Target, human thioredoxin-like protein 4B: MSFLLPKLTSKKEVDQAIKSTAEKVLVLRFGRDEDPVCLQLDDILSKTSSDLSKMAAIYLVDVDQTAVYTQYFDISYIPSTVFFFNGQHMKVDYGSPDHTKFVGSFKTKQDFIDLIEVIYRGAMRGKLIVQSPIDPKNIPKYDLLYQDI

Starting minibinder: SRRRRERRLRERLQDILYEVREIFIPFALYVLFNEGRDVTPEYRAARAEIDALIAEAERTAAQLEDPLAARSAREILRKARRFRRVLDELYAS

Predicted complex (target, then binder):
Amino acid sequence: MSFLLPKLTSKKEVDQAIKSTAEKVLVLRFGRDEDPVCLQLDDILSKTSSDLSKMAAIYLVDVDQTAVYTQYFDISYIPSTVFFFNGQHMKVDYGSPDHTKFVGSFKTKQDFIDLIEVIYRGAMRGKLIVQSPIDPKNIPKYDLLYQDI
Amino acid sequence: SRRRRERRLRERLQDILYEVREIFIPFALYVLFNEGRDVTPEYRAARAEIDALIAEAERTAAQLEDPLAARSAREILRKARRFRRVLDELYAS
Repeated sequence: MSFLLPKLTSKKEVDQAIKSTAEKVLVLRFGRDEDPVCLQLDDILSKTSSDLSKMAAIYLVDVDQTAVYTQYFDISYIPSTVFFFNGQHMKVDYGSPDHTKFVGSFKTKQDFIDLIEVIYRGAMRGKLIVQSPIDPKNIPKYDLLYQDI
Repeated sequence: SRRRRERRLRERLQDILYEVREIFIPFALYVLFNEGRDVTPEYRAARAEIDALIAEAERTAAQLEDPLAARSAREILRKARRFRRVLDELYAS
């Protein structure tokens, strides 16, 4: 825990991060710092942030102080992580119907690194959606309104 | 075939909610990047698409017979209608 990630605590700060982050994947983790799953995810984010700094800008977003954005992305579980590139929302197909956000934590640091590389490369080619490189078994499950089981 | 029909109806309801979000999110970002500008054409286009999707969701939900499916359909409609309200609020602000 030697690296602290920047925090966003208002709609205006999130707006500014979206408007001002260019040529990098903007990574917004919506959650609460004390939540056990957020702590697990934040450990991965902080340990990888330096190595990813040329491809990504990572922010912790307080879900309780950014209600407008939790409505925009229909955030019902924390942590939820949303990606942008040059002001555009980046979608990822994780093998589930919701391509707008990643819910939960990654199994390994390498899974997060691989995801950022795929998003970055796809975005540089003008894509707005990419396929997740993460083994589907390692994608966290959460309740969906009509699960496809 | 009744079971397959119910599954298709539920799948369509889920798809409608994701489609509403996929119309809403780009509009919200468009407003963010065009503060102070008239976004009426973009709003009208997004609102018309969302209205059509909600109407389809209402018709689809009315065809469900399983009580658990009907309850989930009401949650989908509540969420879809919330996106429409937020769209209206974004436009009005």

All structures and changes in binding described here are predictions, not measurements.

## Mutant 1

Problem: What does R21Q do to the starting binder?

Solution: The mutant is predicted to bind better and becomes the current lead. In helix 1, Arg21 forms salt bridges with target Asp74 and Asp98 but sits near the positive Lys101. Glutamine gives up those bridges, keeps a hydrogen bond to the target backbone at Phe73, adds one at Tyr72 and meets Thr100. Relief of charge repulsion may contribute.

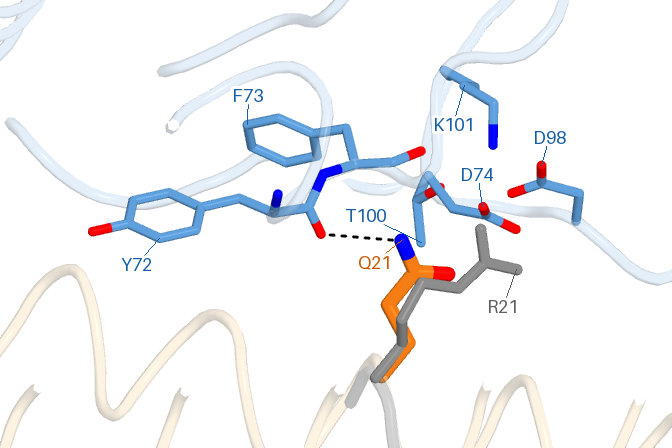
R21Q near target Tyr72, Phe73 and Lys101, with the old side chain gray, the new orange and target residues blue. These views use one predicted model apiece and draw its polar contacts as dashes; the text counts only contacts that most of the models share.

## Mutant 2

Problem: How does the current lead respond to F24Y+L32Y+A73Y?

Solution: Computed binding drops sharply. Beforehand, Phe24 rests on target Tyr72 and Leu32 on target Asp15, Ile18 and Lys19, while Ala73 has no lasting partner. The tyrosines may be too bulky or polar, but the mutant cannot be placed reliably, leaving the cause open.

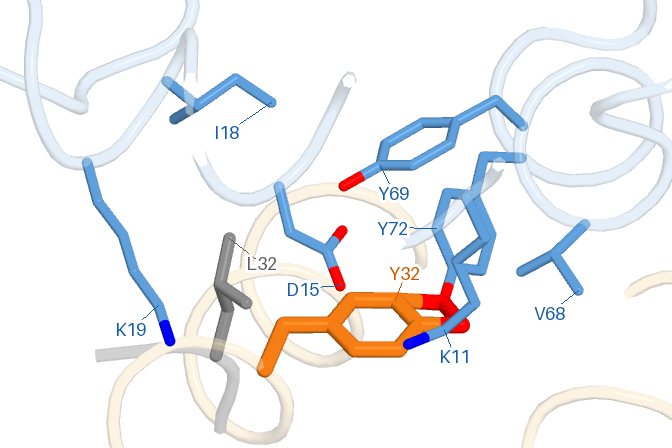
L32Y beside target Asp15, Ile18 and Lys19.

## Mutant 3

Problem: What follows from I25L, in helix 1?

Solution: A weaker binder is expected. Leucine keeps target Phe73 and Thr100 but trades His89 for Tyr72, and binder Leu32 loses target Ile18. Since isoleucine and leucine are the same size, the position of the branch probably matters.

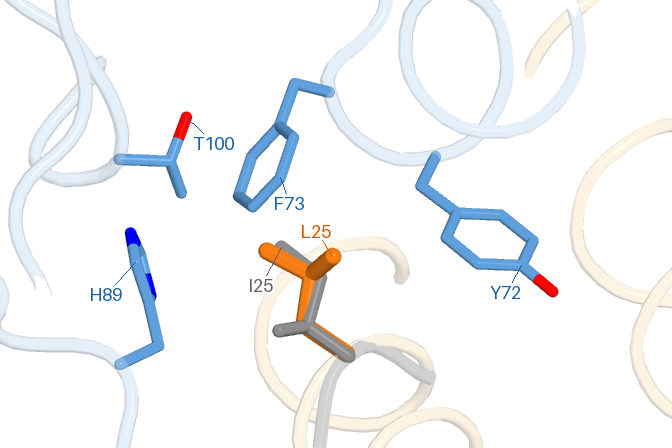
I25L among target Tyr72, Phe73, His89 and Thr100.

## Mutant 4

Problem: How does Q14V+E35P+K79R fare?

Solution: Computed binding holds level, so the current lead stays. Pro35, in a loop, loses the salt bridge to target Lys19, while Arg79 adds one to target Asp143 and Val14 gains target Leu145 and Tyr146. Gains and losses may cancel.

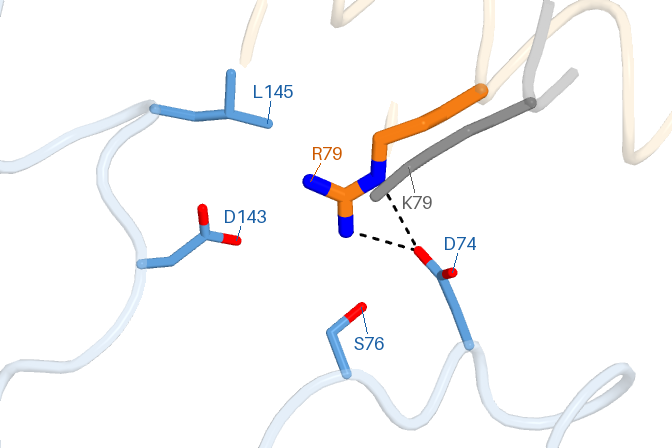
K79R with target Asp74, Asp143 and Leu145.

## Mutant 5

Problem: What is the effect of E22D+L29F+R82F?

Solution: The mutant is predicted to bind about as well and is set aside. Asp22 still pairs with target Lys91. The larger Phe29 reaches target Tyr69, Tyr72 and Phe73, while Phe82 exchanges a salt bridge to target Asp74 for contact with Gln71. The added aromatic packing brings no net gain in this combination.

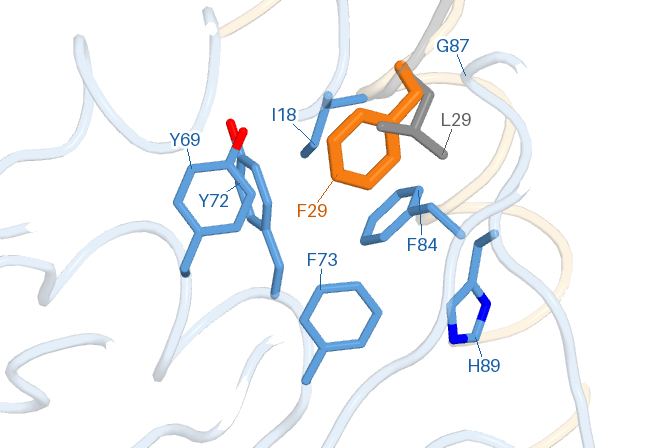
L29F among target Ile18, Tyr69, Tyr72, Phe73 and Phe84.

## Mutant 6

Problem: How does Q21S+E22Q+L64Y compare with the current lead?

Solution: Predicted binding is similar, and nothing is kept. The short Ser21 loses both hydrogen bonds to the target backbone, suggesting they are not essential. Gln22 holds target Lys91 by a hydrogen bond instead of a salt bridge, and the binder's loop residue Tyr64 finds no steady partner.

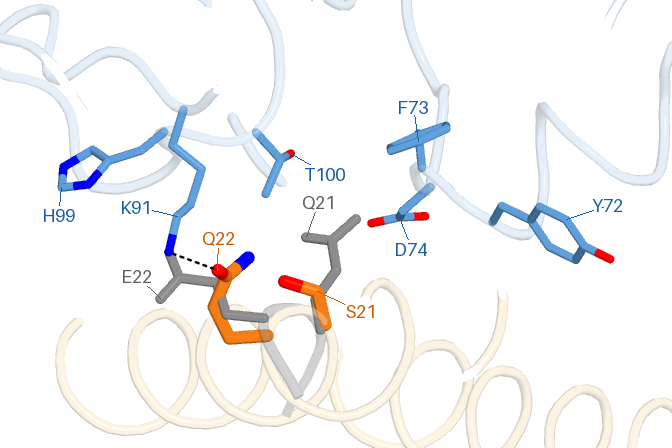
Q21S+E22Q near target Tyr72, Phe73, Lys91 and Thr100.

## Mutant 7

Problem: What happens with Y18H+E22Y+F33G?

Solution: This is expected to be a far weaker binder. His18 loses the tyrosine's packing against target Pro97 and Asp98, and Gly33, lacking a side chain, loses target Ile18, Lys19 and Gly87. The binder sits differently, with Tyr22 on target Phe3 instead of Lys91. Losing several anchors together probably explains the shift.

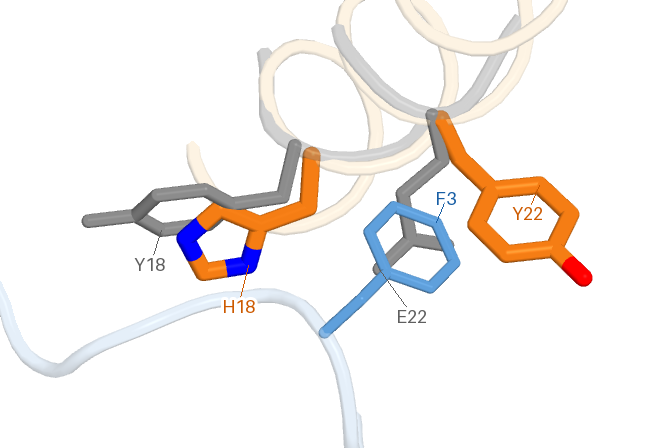
Y18H+E22Y with target Phe3, the old binder overlaid on the new pose.

## Mutant 8

Problem: What does P26Q, in helix 1, do?

Solution: Computed binding goes up, and this becomes the current lead. Pro26 has no steady contact and Gln26 only grazes target Gln88, so contacts do not explain the gain. Proline disrupts helical hydrogen bonding, and removing it may steady the helix.

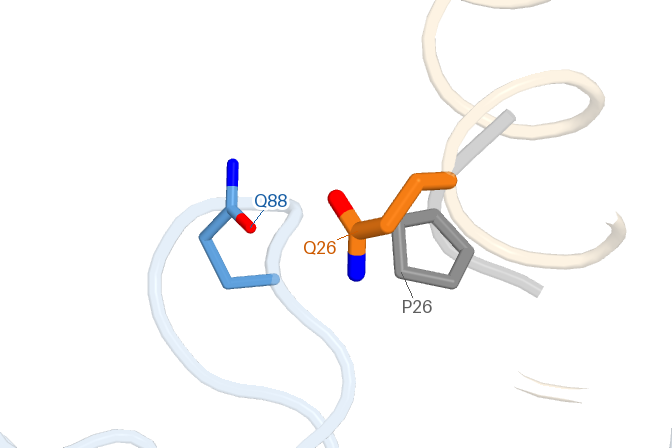
P26Q beside target Gln88.

## Mutant 9

Problem: How does S72N, in helix 3, perform?

Solution: Computed binding hardly moves, and the current lead stands. Ser72 brushes target Leu145, whereas the longer asparagine reaches Ile149. Small losses elsewhere, including binder Ile76 against target Leu145, may offset this.

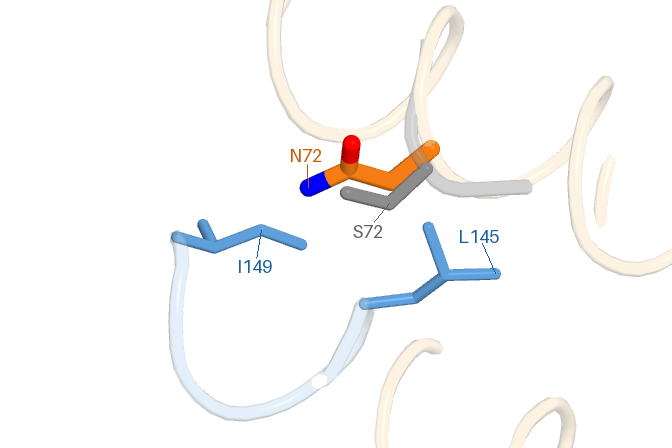
S72N with target Leu145 and Ile149.

## Mutant 10

Problem: What comes of Q14R, in helix 1?

Solution: A comparable binder is expected, and the replacement is dropped. Arginine keeps target Pro97 and Tyr146 and pairs with Asp148. However, binder Glu11 now lies near that same negative charge, and binder Arg82 loses its bridge to target Asp74, perhaps cancelling the benefit.

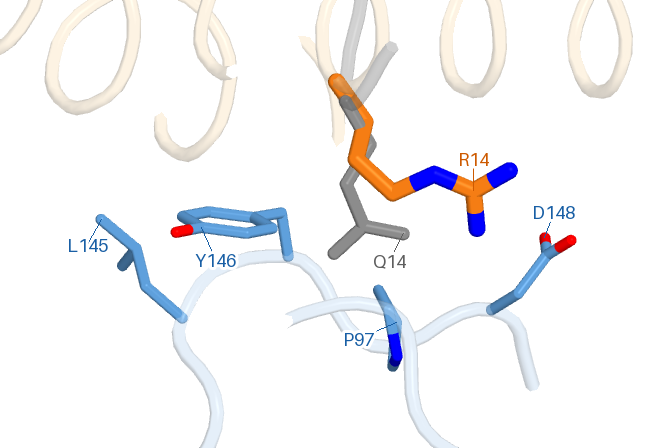
Q14R near target Pro97, Tyr146 and Asp148.

## Mutant 11

Problem: Where does Q14T+S72N+V86L rank?

Solution: It is predicted to bind slightly better, and all three replacements enter the current lead. Thr14 keeps target Pro97 but loses Tyr146. In helix 3, Asn72 and Leu86 turn glancing contacts into packing against target Leu145 and Gln71, respectively. Their extra reach may help, though S72N alone is neutral and no single replacement can be credited.

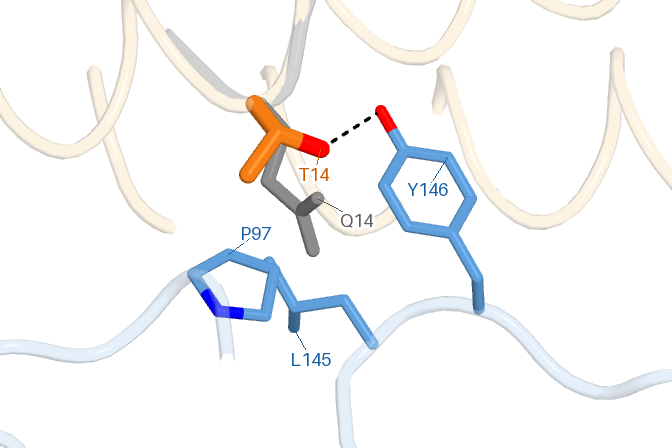
Q14T near target Pro97, Leu145 and Tyr146.

## Mutant 12

Problem: What results from L32I+F33D+R82Y?

Solution: Computed binding goes down. Ile32 loses target Ile18, Asp33 gives up all the phenylalanine's packing, and Tyr82 cannot form the salt bridge to target Asp74. A small, charged side chain probably suits the surface around target Ile18 poorly, but the three effects are not separated.

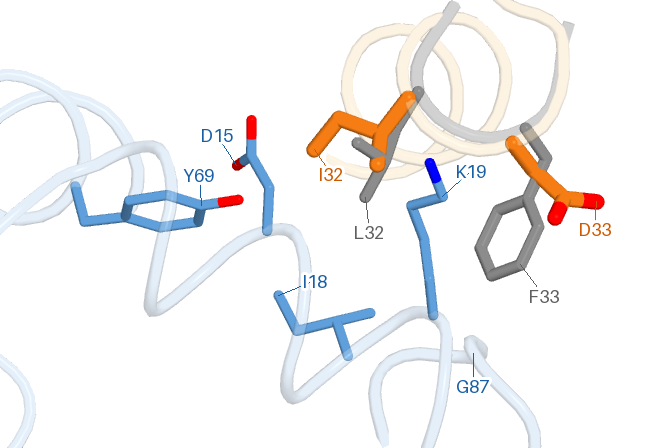
L32I+F33D beside target Asp15, Ile18, Lys19 and Gly87.

## Mutant 13

Problem: How does R10A+F24L+K79R affect binding?

Solution: Predicted binding is essentially unchanged, so the current lead remains. Ala10 picks up target Ile149, Leu24 still covers target Tyr72, and Arg79 keeps target Asp74 and Leu145. The last two replacements preserve hydrophobicity and charge, which may be why they are tolerated.

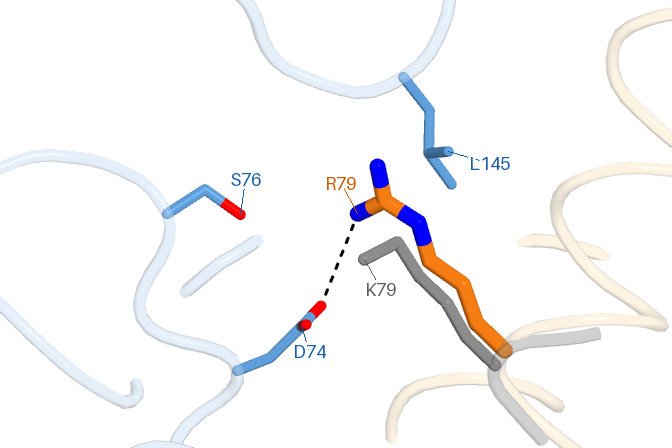
K79R beside target Asp74, Ser76 and Leu145.

## Mutant 14

Problem: What does Q21T+I25Y+L29V do?

Solution: The mutant is predicted to bind much worse. Thr21 loses the hydrogen bond to the backbone of target Tyr72, which Tyr25 now makes, and the shorter Val29 loses target Phe84. Binder Ala28 and Phe33 also lose contacts, so the bulky tyrosine may displace helix 1, although any of the three could contribute.

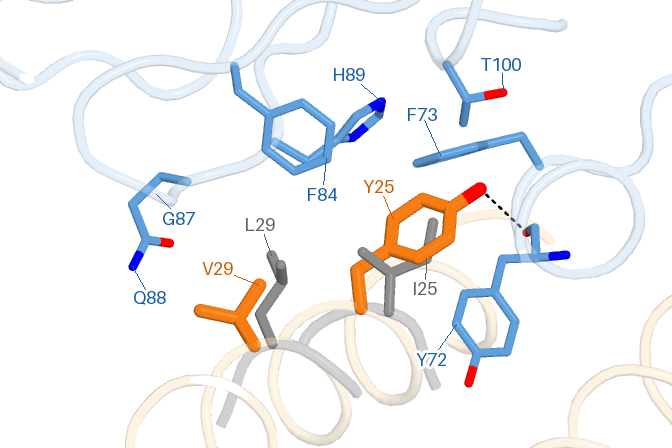
I25Y+L29V among target Tyr72, Phe73, Phe84 and His89.

## Mutant 15

Problem: What is the effect of L68R, in helix 3?

Solution: Computed binding stays about level, and the replacement is not kept. Neither side chain contacts the target steadily, which probably explains the indifference. Elsewhere, binder Arg10 gains a salt bridge to target Asp148 while binder Glu22 loses its own to target Lys91.

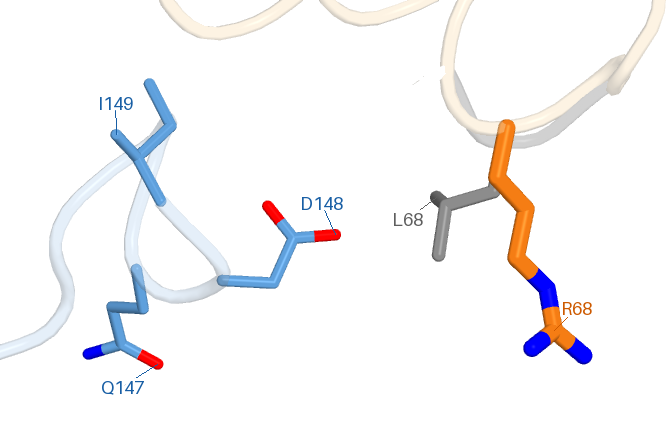
L68R with target Gln147, Asp148 and Ile149.

## What the predictions favor

The best design carries Q14T+R21Q+P26Q+S72N+V86L and is expected to be a far stronger binder than the start.

Its sequence: SRRRRERRLRERLTDILYEVQEIFIQFALYVLFNEGRDVTPEYRAARAEIDALIAEAERTAAQLEDPLAARNAREILRKARRFRRLLDELYAS

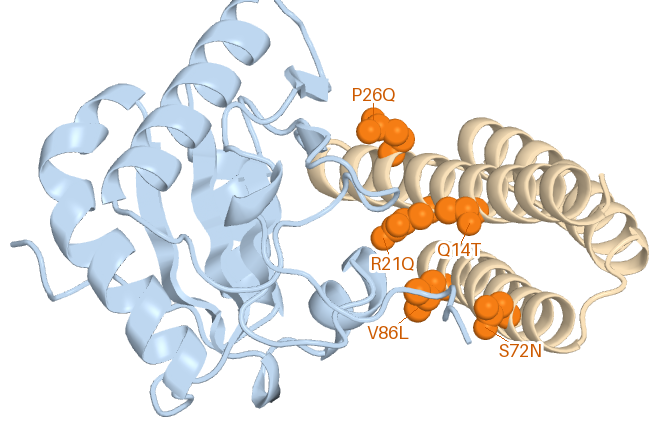
The final complex, with the target pale blue, the binder pale orange and side chains that differ from the start as orange spheres.

The predictions favor a hydrophobic face on binder helix 1: Tyr18 on target Pro97, Phe24 and Ala28 on target Tyr72, Ile25 on target Phe73 and His89, Leu29 on target Phe84, and Leu32 and Phe33 on target Ile18 and Lys19. Binder position 25 prefers isoleucine to leucine, while leucine at 24 and phenylalanine at 29 are tolerated in combinations. Glutamine is favored over arginine at 21 and over proline at 26.

Around this face, binder Glu22 and Glu35 pair with target lysines, and binder Lys79 and Arg82 with target Asp74, though several of these bridges appear dispensable. Binder Asn72 and Leu86 add packing from helix 3. The predictions argue against combinations that strip the large rings from binder positions 18 and 33 or put tyrosine at 24, 25 or 32.